User: The target is cytochrome c from a Xanthomonadales bacterium.

Target sequence: MPLISPFRLRAQRLGLVAALLLASTSLAAQSVRPDQAIEYRQSVYQVILWNFQPLGAMARGRIPFDRTTFRRHAQRLANLSGHLLEGFPEGSDSGAETAAKAEIWENWADFESKMNDFRKASRELAVASRTEDFEALKTRFGAVGGTCKACHDSYKID

Starting antibody Fv, numbered sequentially along each chain: VH: EVKLVESGGGLVKPGGSLKLSCAASGFTSKDYIMSWVRQTADKRLEWVASILGDTYAFYSGSVKGRFTISRDIARNILYLQMSSLRSEDTAMYYCARLPFLDDHEDHWGQGTLVTVSS VL: DVVVTQTPLSLPVSLGDQASISCRSSEVLDIFDFFSSREWYLQKPGQSPKLLIYKTSNRAPGVPDRFSGSGSGTDFTLKISRVEAEDLGVYYCFDSDLFHSKFGGGTKLEIK

A model of the two together, with the target as the first chain:
């Protein structure tokens, strides 16, 4: 799995473009290949899952609640939630294997709204994890989960 | 003792509106997922809507856009505002606290009957 | 939308028989199964439904050990090892998450 291809390519060219700042802004806006966008969003999703699972295990009572661990994963989830939307540029419904439905780009306003619900719920969980009791944290974790399911039910291929 | 008491059911014409209430006692309902479940004459059960915390509402596809679940946290009351009612909305409407995450209890009211008929 | 198919619709038994009721969800559970809950309810005449099984196989408080639940993937099953008169009524499976909570069509457990 190529992990750094877009980053390495941009790093090499930034040194040459430092003297021509106007050109770099125009080019950056245009060029994400569909296969790279698909790989990006799938990778971000895997890291989200990695941090979501311990929260769920505590909330279901599979493992004991530990505030320090809960806060760490909730904070990471909130940070990661802001990185998904840019992985869905127009045209990235194809170009590599993907579970994303084409309806995402037909209904972009609704997709964006659902993504923003996820971001908001994730940020609220992270803030709450500092001080709120575990019953309140479970309610907020449930809200995050609901935003995940809402988007998946509309826009993810079964 | 947890207790849920529904009210507000009745006869209404198609296209009409009705607001159901559920008075909760014996627990602080804002800390739990609260739901409306309906049962039609053929005994089928249908989940209608749920509310989590203050602001997170979820709806079945059959009622989305027509029904609104809400709550008055201070009074411990759950509501279901029903609009654009259809004959297929005729049912006994239950207020319920159902299992969610590590909550494994169920609590149901006795139901309130809604009849949509011309 | 999720469809939950429950079989059989009617299950005549003699007291002391085993009984088995099956449900199939149209949706495959994703790797986040901690929001998914598969439940069984019994509704006796004139009463509200009452939980028997939650999270596929856990008995609710006060439910006798003759009731057991199992399942994997899209399928889940309720078994009653020895039916008693108090077990008669209509059984419903429930495949719940926050957005796609659906009841099965019901199974009437009845004598003969």
């Amino acid at each position: 799995m190529p992990l750094i291809s877009p980053f390495r390519l941009r790093a090499q060219r930034l040194g040459l473009v430092a003297a021509l700042l106007l050109a770099s802004t125009s080019l950056a806006a245009q060029s994400v290949r569909p296969d790279q966008a698909i790989e990006y969003r799938q990778s971000v999703y895997q890291v989200i899952l990695w941090n979501f699972q311990p929260l769920g295990a505590m909330a279901r009572g599979r493992i004991p609640f530990d505030r320090t661990t809960f806060r760490r994963h909730a904070q990471r989830l909130a940070n990661l939630s802001g990185h998904l939307l840019e992985g869905f540029p127009e045209g990235s419904d194809s170009g590599a294997e993907t579970a994303a439905k084409a309806e995402i780009w037909e209904n972009w306003a609704d997709f964006e709204s659902k993504m923003n619900d996820f971001r908001k719920a994730s940020r609220e969980l992270a803030v709450a994890s500092r001080t709120e009791d575990f019953e309140a944290l479970k309610t907020r974790f449930g809200a995050v989960g609901g935003t995940c399911k809402a988007c998946h039910d509309s826009y993810k291929i079964d | 003792e947890v207790k849920l008491v529904e009210s507000g059911g009745g006869l209404v014409k198609p296209g009409g509106s009705l607001k159901l209430s559920c008075a909760a006692s014996g627990f602080t309902s804002k800390d739990y997922i609260m739901s409306w479940v309906r049962q039609t004459a053929d005994k089928r059960l249908e989940w209608v809507a749920s509310i989590l915390g203050d602001t997170y509402a979820f709806y079945s596809g059959s009622v989305k856009g027509r029904f609104t679940i809400s709550r008055d946290i201070a009074r411990n009351i759950l509501y279901l505002q029903m609009s654009s009612l259809r004959s297929e909305d005729t049912a006994m409407y239950y207020c319920a606290r159902l299992p969610f995450l590590d909550d494994h209890e169920d609590h149901w009211g006795q139901g309130t009957l809604v009849t949509v008929s011309s | 939308d999720v469809v939950v198919t429950q079989t059989p619709l009617s299950l005549p038994v003699s007291l002391g028989d085993q009984a088995s009721i099956s449900c199939r969800s149209s949706e495959v559970l994703d790797i986040f199964d901690f929001f998914s809950s598969r439940e069984w309810y019994l509704q006796k005449p004139g009463q509200s439904p009452k939980l028997l099984i939650y999270k596929t196989s856990n008995r609710a408080p006060g439910v006798p050990d003759r009731f057991s639940g199992s399942g994997s993937g899209t399928d889940f099953t309720l078994k009653i090892s020895r039916v008693e008169a108090e077990d008669l009524g209509v059984y419903y499976c429930f495949d719940s998450d926050l957005f796609h909570s659906k009841f099965g069509g019901g199974t009437k457990l009845e004598i003969k």

Reply: All structures here are computer models, and all outcomes are predicted from them rather than measured.

User: What does heavy F58Y do in the first round?

Reply: Predicted binding is greatly improved. The starting design has no reliable placement on the target, whereas this variant settles with heavy Tyr58, in CDR-H2, grazing target Gly142, Ala143 and Gly146. Tyrosine keeps the ring and adds a hydroxyl, which may suit a partly exposed position, though such faint contacts don't explain so large a gain. This becomes the incumbent.

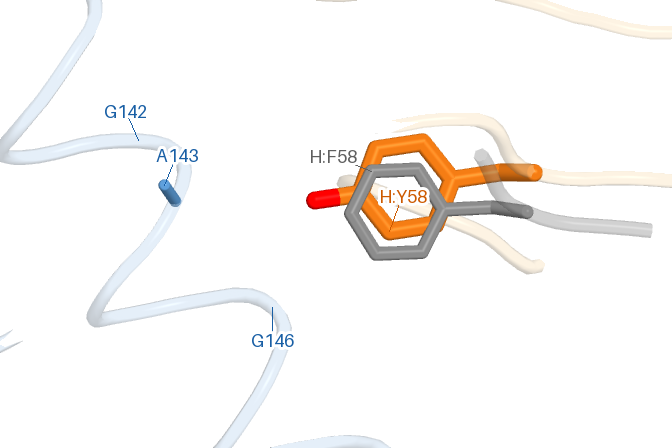
Heavy F58Y, with the old side chain in gray, the new one in orange and target Gly142, Ala143 and Gly146 in blue. Throughout, dashed lines are the polar contacts of just the one model drawn; the discussion ignores those that don't recur across predictions.

User: What about adding heavy G53L+T55K?

Reply: The pair scores above the incumbent and is kept. In CDR-H2, heavy Gly53 only brushes target Thr139, while leucine packs against it. Heavy Thr55 has no consistent partner, and its replacement puts a positive charge near target Lys120. Heavy Asp31 and Tyr32 gain packing on target Ala136 and Glu135 respectively, and light Asp33 loses a backbone hydrogen bond to target Arg60. Leucine looks the more helpful mutation, but neither is tested alone.

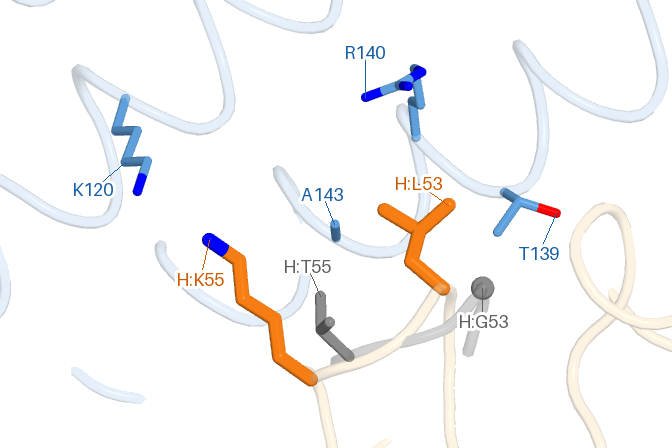
Heavy G53L+T55K with target Lys120, Thr139, Arg140 and Ala143.

User: How does heavy Y58H+D102M fare?

Reply: It is a far poorer predicted binder and is dropped. In the incumbent, heavy Asp102 of CDR-H3 forms a salt bridge with target Lys138, packs against Arg60, Gly61 and Lys138, and shares a backbone hydrogen bond with Ala59. Heavy Tyr58 just skims target Gly146. The variant cannot be placed reliably. Methionine cannot make that salt bridge, but histidine also replaces a valuable tyrosine, so either could be responsible.

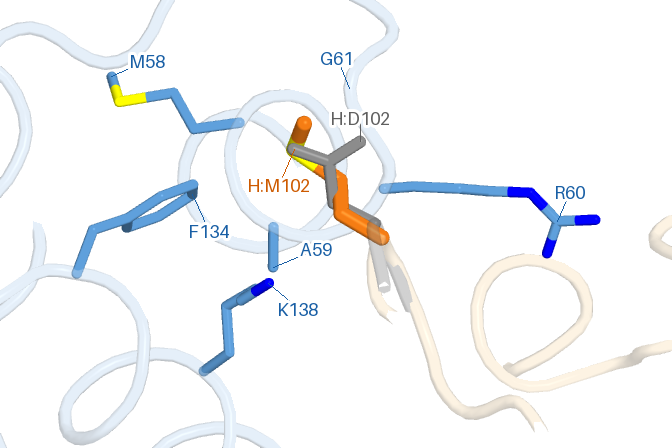
Heavy D102M with target Ala59, Arg60, Gly61 and Lys138.

User: And light F34L?

Reply: Predicted binding is reduced, so the incumbent stays. Light Phe34, in CDR-L1, lies against target Phe52, Gln53, Gly56 and Arg62. Leucine retains Phe52, Gly56 and a backbone hydrogen bond to target Arg60, but no longer reaches Gln53 or Arg62. In this background, the lost coverage seems to outweigh a new contact between heavy Leu52 and target Ala143.

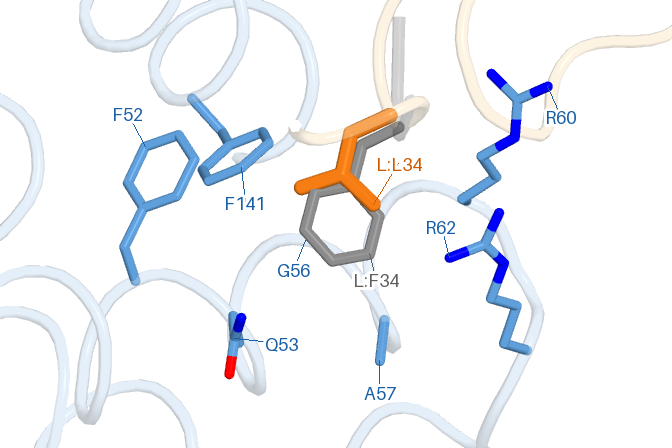
Light F34L with target Phe52, Gln53, Gly56, Arg60 and Arg62.

User: What happens with heavy L101N?

Reply: The modelled interface deteriorates sharply, and the mutation is discarded. Heavy Leu101, in CDR-H3, rests on target Ala59 and Lys138; with asparagine, no dependable binding arrangement emerges. An alanine methyl group and the hydrocarbon stem of a lysine can form a greasy patch, which probably suits leucine much better than a polar amide.

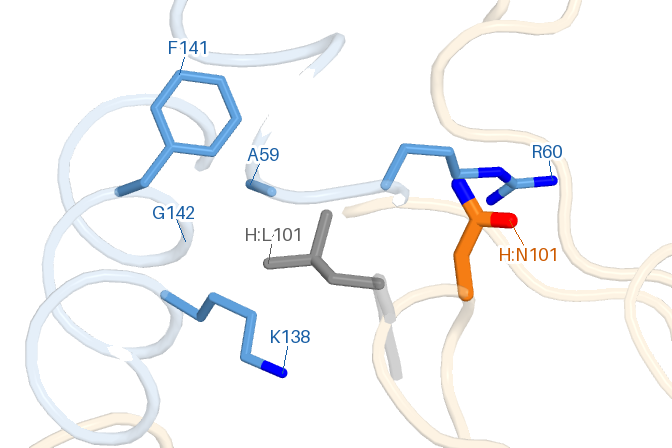
Heavy L101N, laid onto the earlier design's pose, with target Ala59, Arg60, Lys138, Phe141 and Gly142.

User: How does heavy D31A+F100L compare?

Reply: It is inferior by the score and is not kept. Alanine at heavy 31, in CDR-H1, preserves the backbone hydrogen bond to target Thr139 but gives up aspartate's packing on Glu135 and Ala136. In CDR-H3, heavy Phe100 covers target Gly142, whereas leucine finds no lasting contact. Heavy Leu52 gains target Ala143, while heavy Lys30 approaches the like-charged target Arg140. Lost packing at either mutated site could explain the decline.

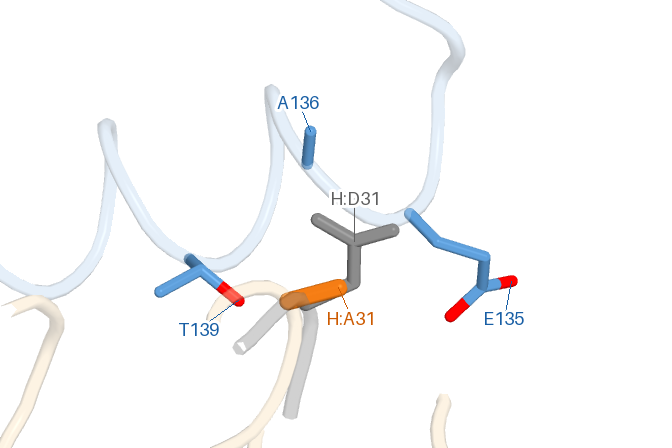
Heavy D31A with target Glu135, Ala136 and Thr139.

User: What does the round with light D33S show?

Reply: This is a better predicted binder and becomes the incumbent. Light Asp33, in CDR-L1, has a salt bridge with target Arg62; serine gives it up and only grazes target Arg60. Meanwhile, light Ile31 gains packing on target Phe52. Exposed salt bridges often contribute little because water competes for both charges, so the loop may profit from trading one for hydrophobic contact.

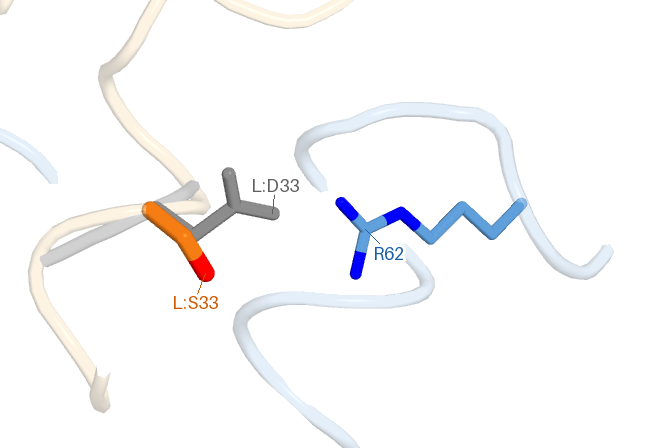
Light D33S with target Arg62.

User: What about heavy Y32R plus light F32I?

Reply: It scores far below the incumbent, which stands. Arginine at heavy 32 keeps tyrosine's packing on target Glu135 and adds a salt bridge to it. Light Phe32 lies on target Cys148, Lys149 and His152, while isoleucine exchanges His152 for Gly145. Other contacts shift too: heavy Lys55 gains a salt bridge to target Glu124, but heavy Asp31 and Asp102 lose packing on target Glu135 and Gly61 respectively. The new charge pairs apparently cannot make up for the missing rings, though the two mutations' effects cannot be separated.

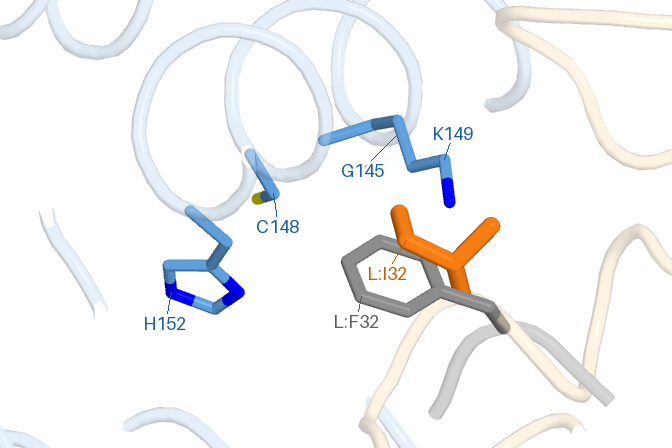
Light F32I with target Gly145, Cys148, Lys149 and His152.

User: And heavy L52Q?

Reply: Predicted binding is greatly reduced, so leucine stays. Heavy Leu52, in CDR-H2, sits against target Thr139 and Gly142. Glutamine hydrogen-bonds to the backbone of that threonine and touches target Gly142 and Ala143, while heavy Asp31 loses target Glu135. Burying an amide means stripping away its water, a cost the new bond probably fails to repay.

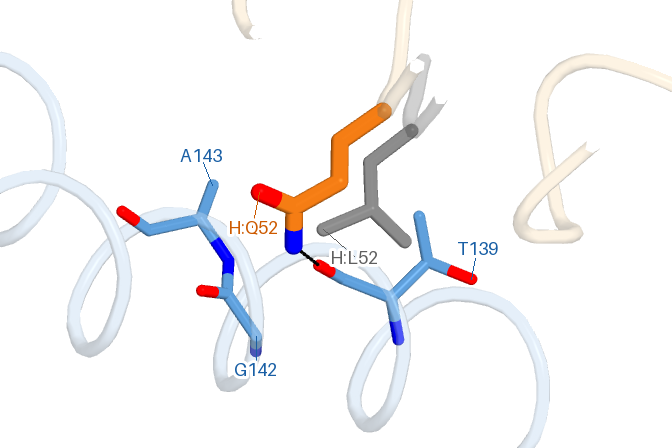
Heavy L52Q with target Thr139, Gly142 and Ala143.

User: What is the effect of light F99P?

Reply: The variant is far inferior by the score and is set aside. Light Phe99, in CDR-L3, covers target Gly145, Gly146 and Lys149, and with proline the antibody has no convincing placement. Glycines leave a helix surface open enough for a flat ring to lie close. Proline likely forfeits that fit and may also distort the loop.

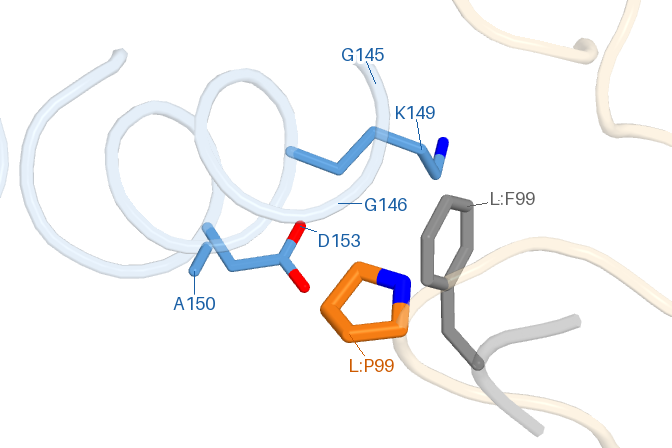
Light F99P with target Gly145, Gly146, Lys149, Ala150 and Asp153.

User: How does heavy L53G+D103S do?

Reply: The modelled interface deteriorates markedly, and the incumbent holds. Returning heavy 53 to glycine removes its packing on target Thr139. At heavy 103, in CDR-H3, serine only skims target Glu135 and Lys138, as aspartate does. Heavy Asp31, light Ile31 and light Phe34 also lose some packing, and heavy Lys30 nears target Arg140. Losing leucine is the likelier cause, consistent with the earlier gain, but it is not isolated.

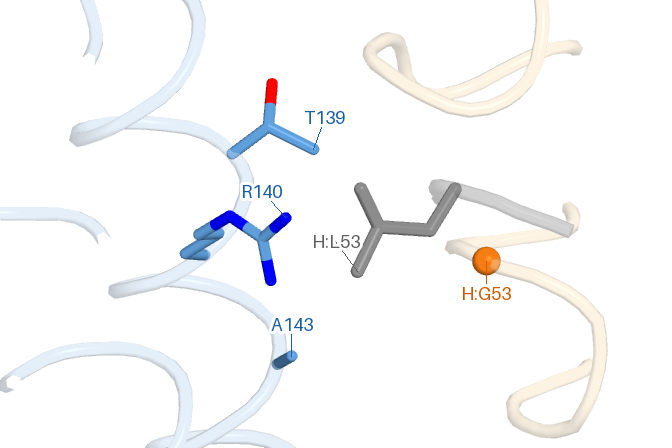
Heavy L53G with target Thr139, Arg140 and Ala143.

User: What about heavy D31R plus light S36G?

Reply: It is a much poorer predicted binder and is dropped. Heavy Arg31 gains a salt bridge to target Asp133 and keeps the backbone bond to Thr139, but loses aspartate's packing on Glu135 and Ala136. Light 36 keeps its backbone bond to target Arg60, although glycine may loosen CDR-L1. Heavy Tyr32 and light Ile31 lose target Glu135 and Phe52 respectively. Again, an added salt bridge seems not to offset lost packing.

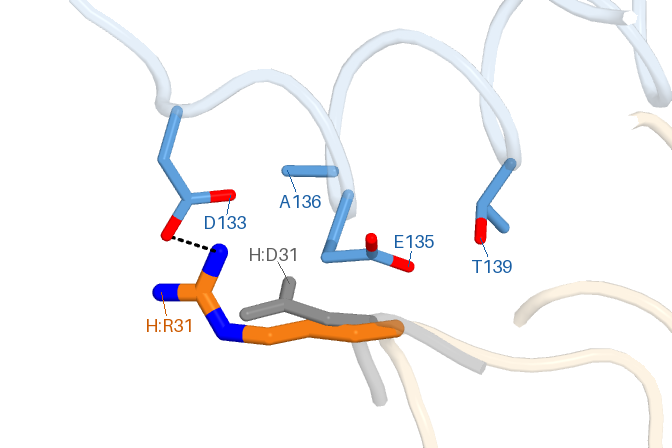
Heavy D31R with target Asp133, Glu135, Ala136 and Thr139.

User: What happens with heavy D103S plus light F34L?

Reply: Predicted binding is improved, and both are carried forward. Heavy Ser103 now hydrogen-bonds to target Glu135, which aspartate only brushes. Light Leu34 again gives up target Gln53 and Arg62 while holding Phe52, Gly56 and Arg60, but this time it also reaches Phe141, and light Ile31 takes over the Gln53 contact. Heavy Asp102 loses packing on target Lys138, as does light Phe35 on target Phe52.

Each mutation has appeared in a losing round, so context matters. Heavy Ser103 now comes with heavy Leu53 intact, and light Leu34 now neighbors light Ser33, which may let CDR-L1 settle differently. Neither can be credited alone.

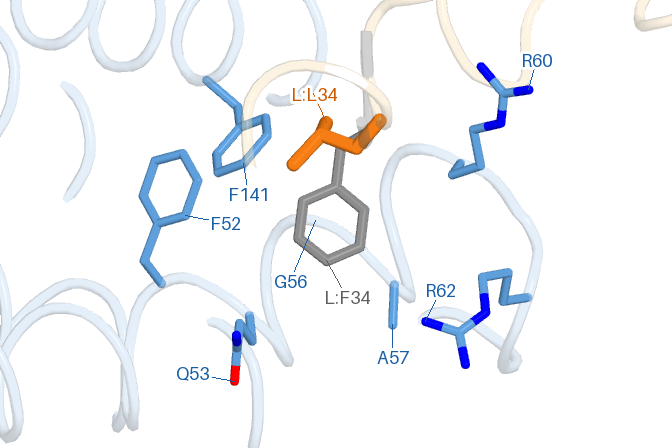
Light F34L with target Phe52, Gln53, Gly56, Arg60, Arg62 and Phe141.

User: And heavy S103V?

Reply: It scores far below the incumbent, so serine stays. Valine has no hydroxyl to bond with target Glu135 and merely grazes Lys138. Heavy Asp102 regains packing on that lysine, but heavy Leu53 loses target Arg140 and light Ile31 loses target Gln53. This single mutation suggests that the position favors a small hydrogen-bond donor over a branched, nonpolar side chain.

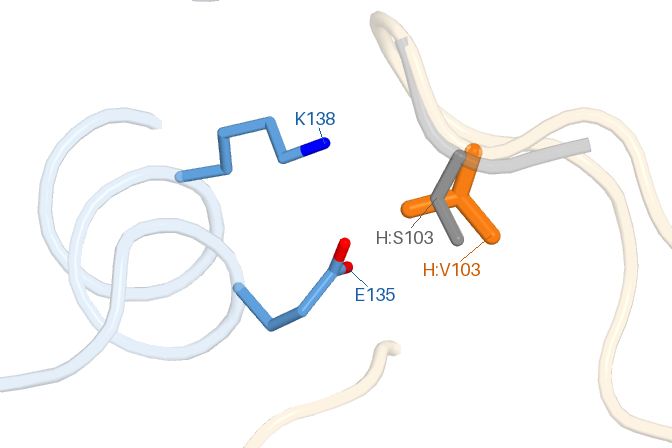
Heavy S103V with target Glu135 and Lys138.

User: How does heavy Y58L plus light K55E fare?

Reply: Predicted binding is greatly reduced, and the pair is rejected. Heavy Leu58 loses tyrosine's faint contact with target Gly146. Light Lys55, in CDR-L2, packs against target Arg60 and hydrogen-bonds to its backbone; glutamate replaces both interactions with a salt bridge. Among other shifts, heavy Asp102 gains a salt bridge to target Lys138, while heavy Ser103 loses its bond to target Glu135. Lysine's fit may matter more than charge matching, but removing the tyrosine could equally account for the fall.

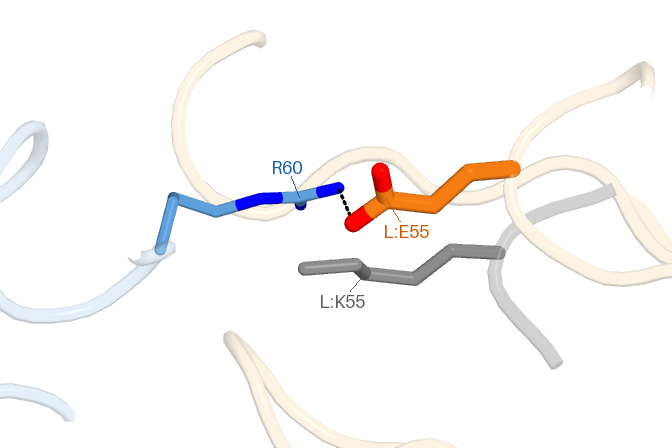
Light K55E with target Arg60.

User: Which design is best overall, and what does this target want from a binder?

Reply: The best carries heavy G53L+T55K+F58Y+D103S and light D33S+F34L. It is a far better predicted binder than the start, with a confidently modelled interface.

Its sequence: VH: EVKLVESGGGLVKPGGSLKLSCAASGFTSKDYIMSWVRQTADKRLEWVASILLDKYAYYSGSVKGRFTISRDIARNILYLQMSSLRSEDTAMYYCARLPFLDSHEDHWGQGTLVTVSS VL: DVVVTQTPLSLPVSLGDQASISCRSSEVLDIFSLFSSREWYLQKPGQSPKLLIYKTSNRAPGVPDRFSGSGSGTDFTLKISRVEAEDLGVYYCFDSDLFHSKFGGGTKLEIK

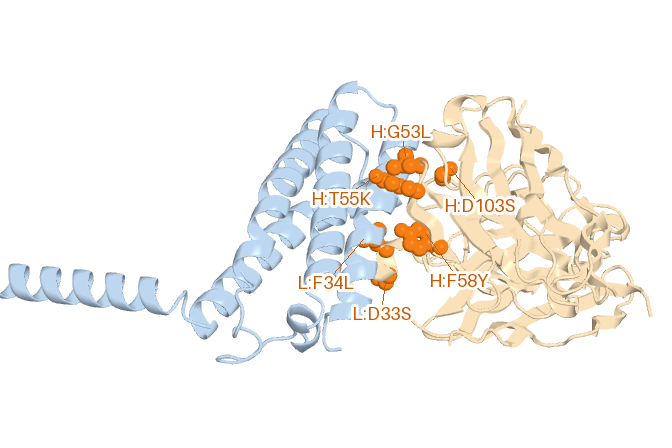
The whole final complex, with the target in pale blue, the binder in pale orange and side chains that differ from the start as orange spheres.

The predictions favor hydrophobic and aromatic cover along the target's glycine-rich helix. Heavy Leu52 and Leu53 meet target Thr139; heavy Phe100 and light Phe35, Leu98 and Phe99 cover the surface formed by target Gly142, Gly145 and Gly146; and light Phe32 reaches target His152. Heavy Leu101 spans target Ala59 and Lys138, while light Ile31 and Leu34 gather on target Phe52, the leucine being favored only in the final combination. Heavy 58 does best as tyrosine, for reasons the contacts leave unclear.

Around this core, the models favor well-placed polar groups: heavy Asp31 and Tyr32 with backbone bonds to target Thr139, heavy Asp102 by target Ala59 and Lys138, heavy Ser103 on target Glu135, and light Ser36 and Lys55 on target Arg60. Light 33 does better as a small, neutral serine. The predictions argue against amides at heavy 52 or 101, proline at light 99, valine at heavy 103, and giving up close packing for extra salt bridges.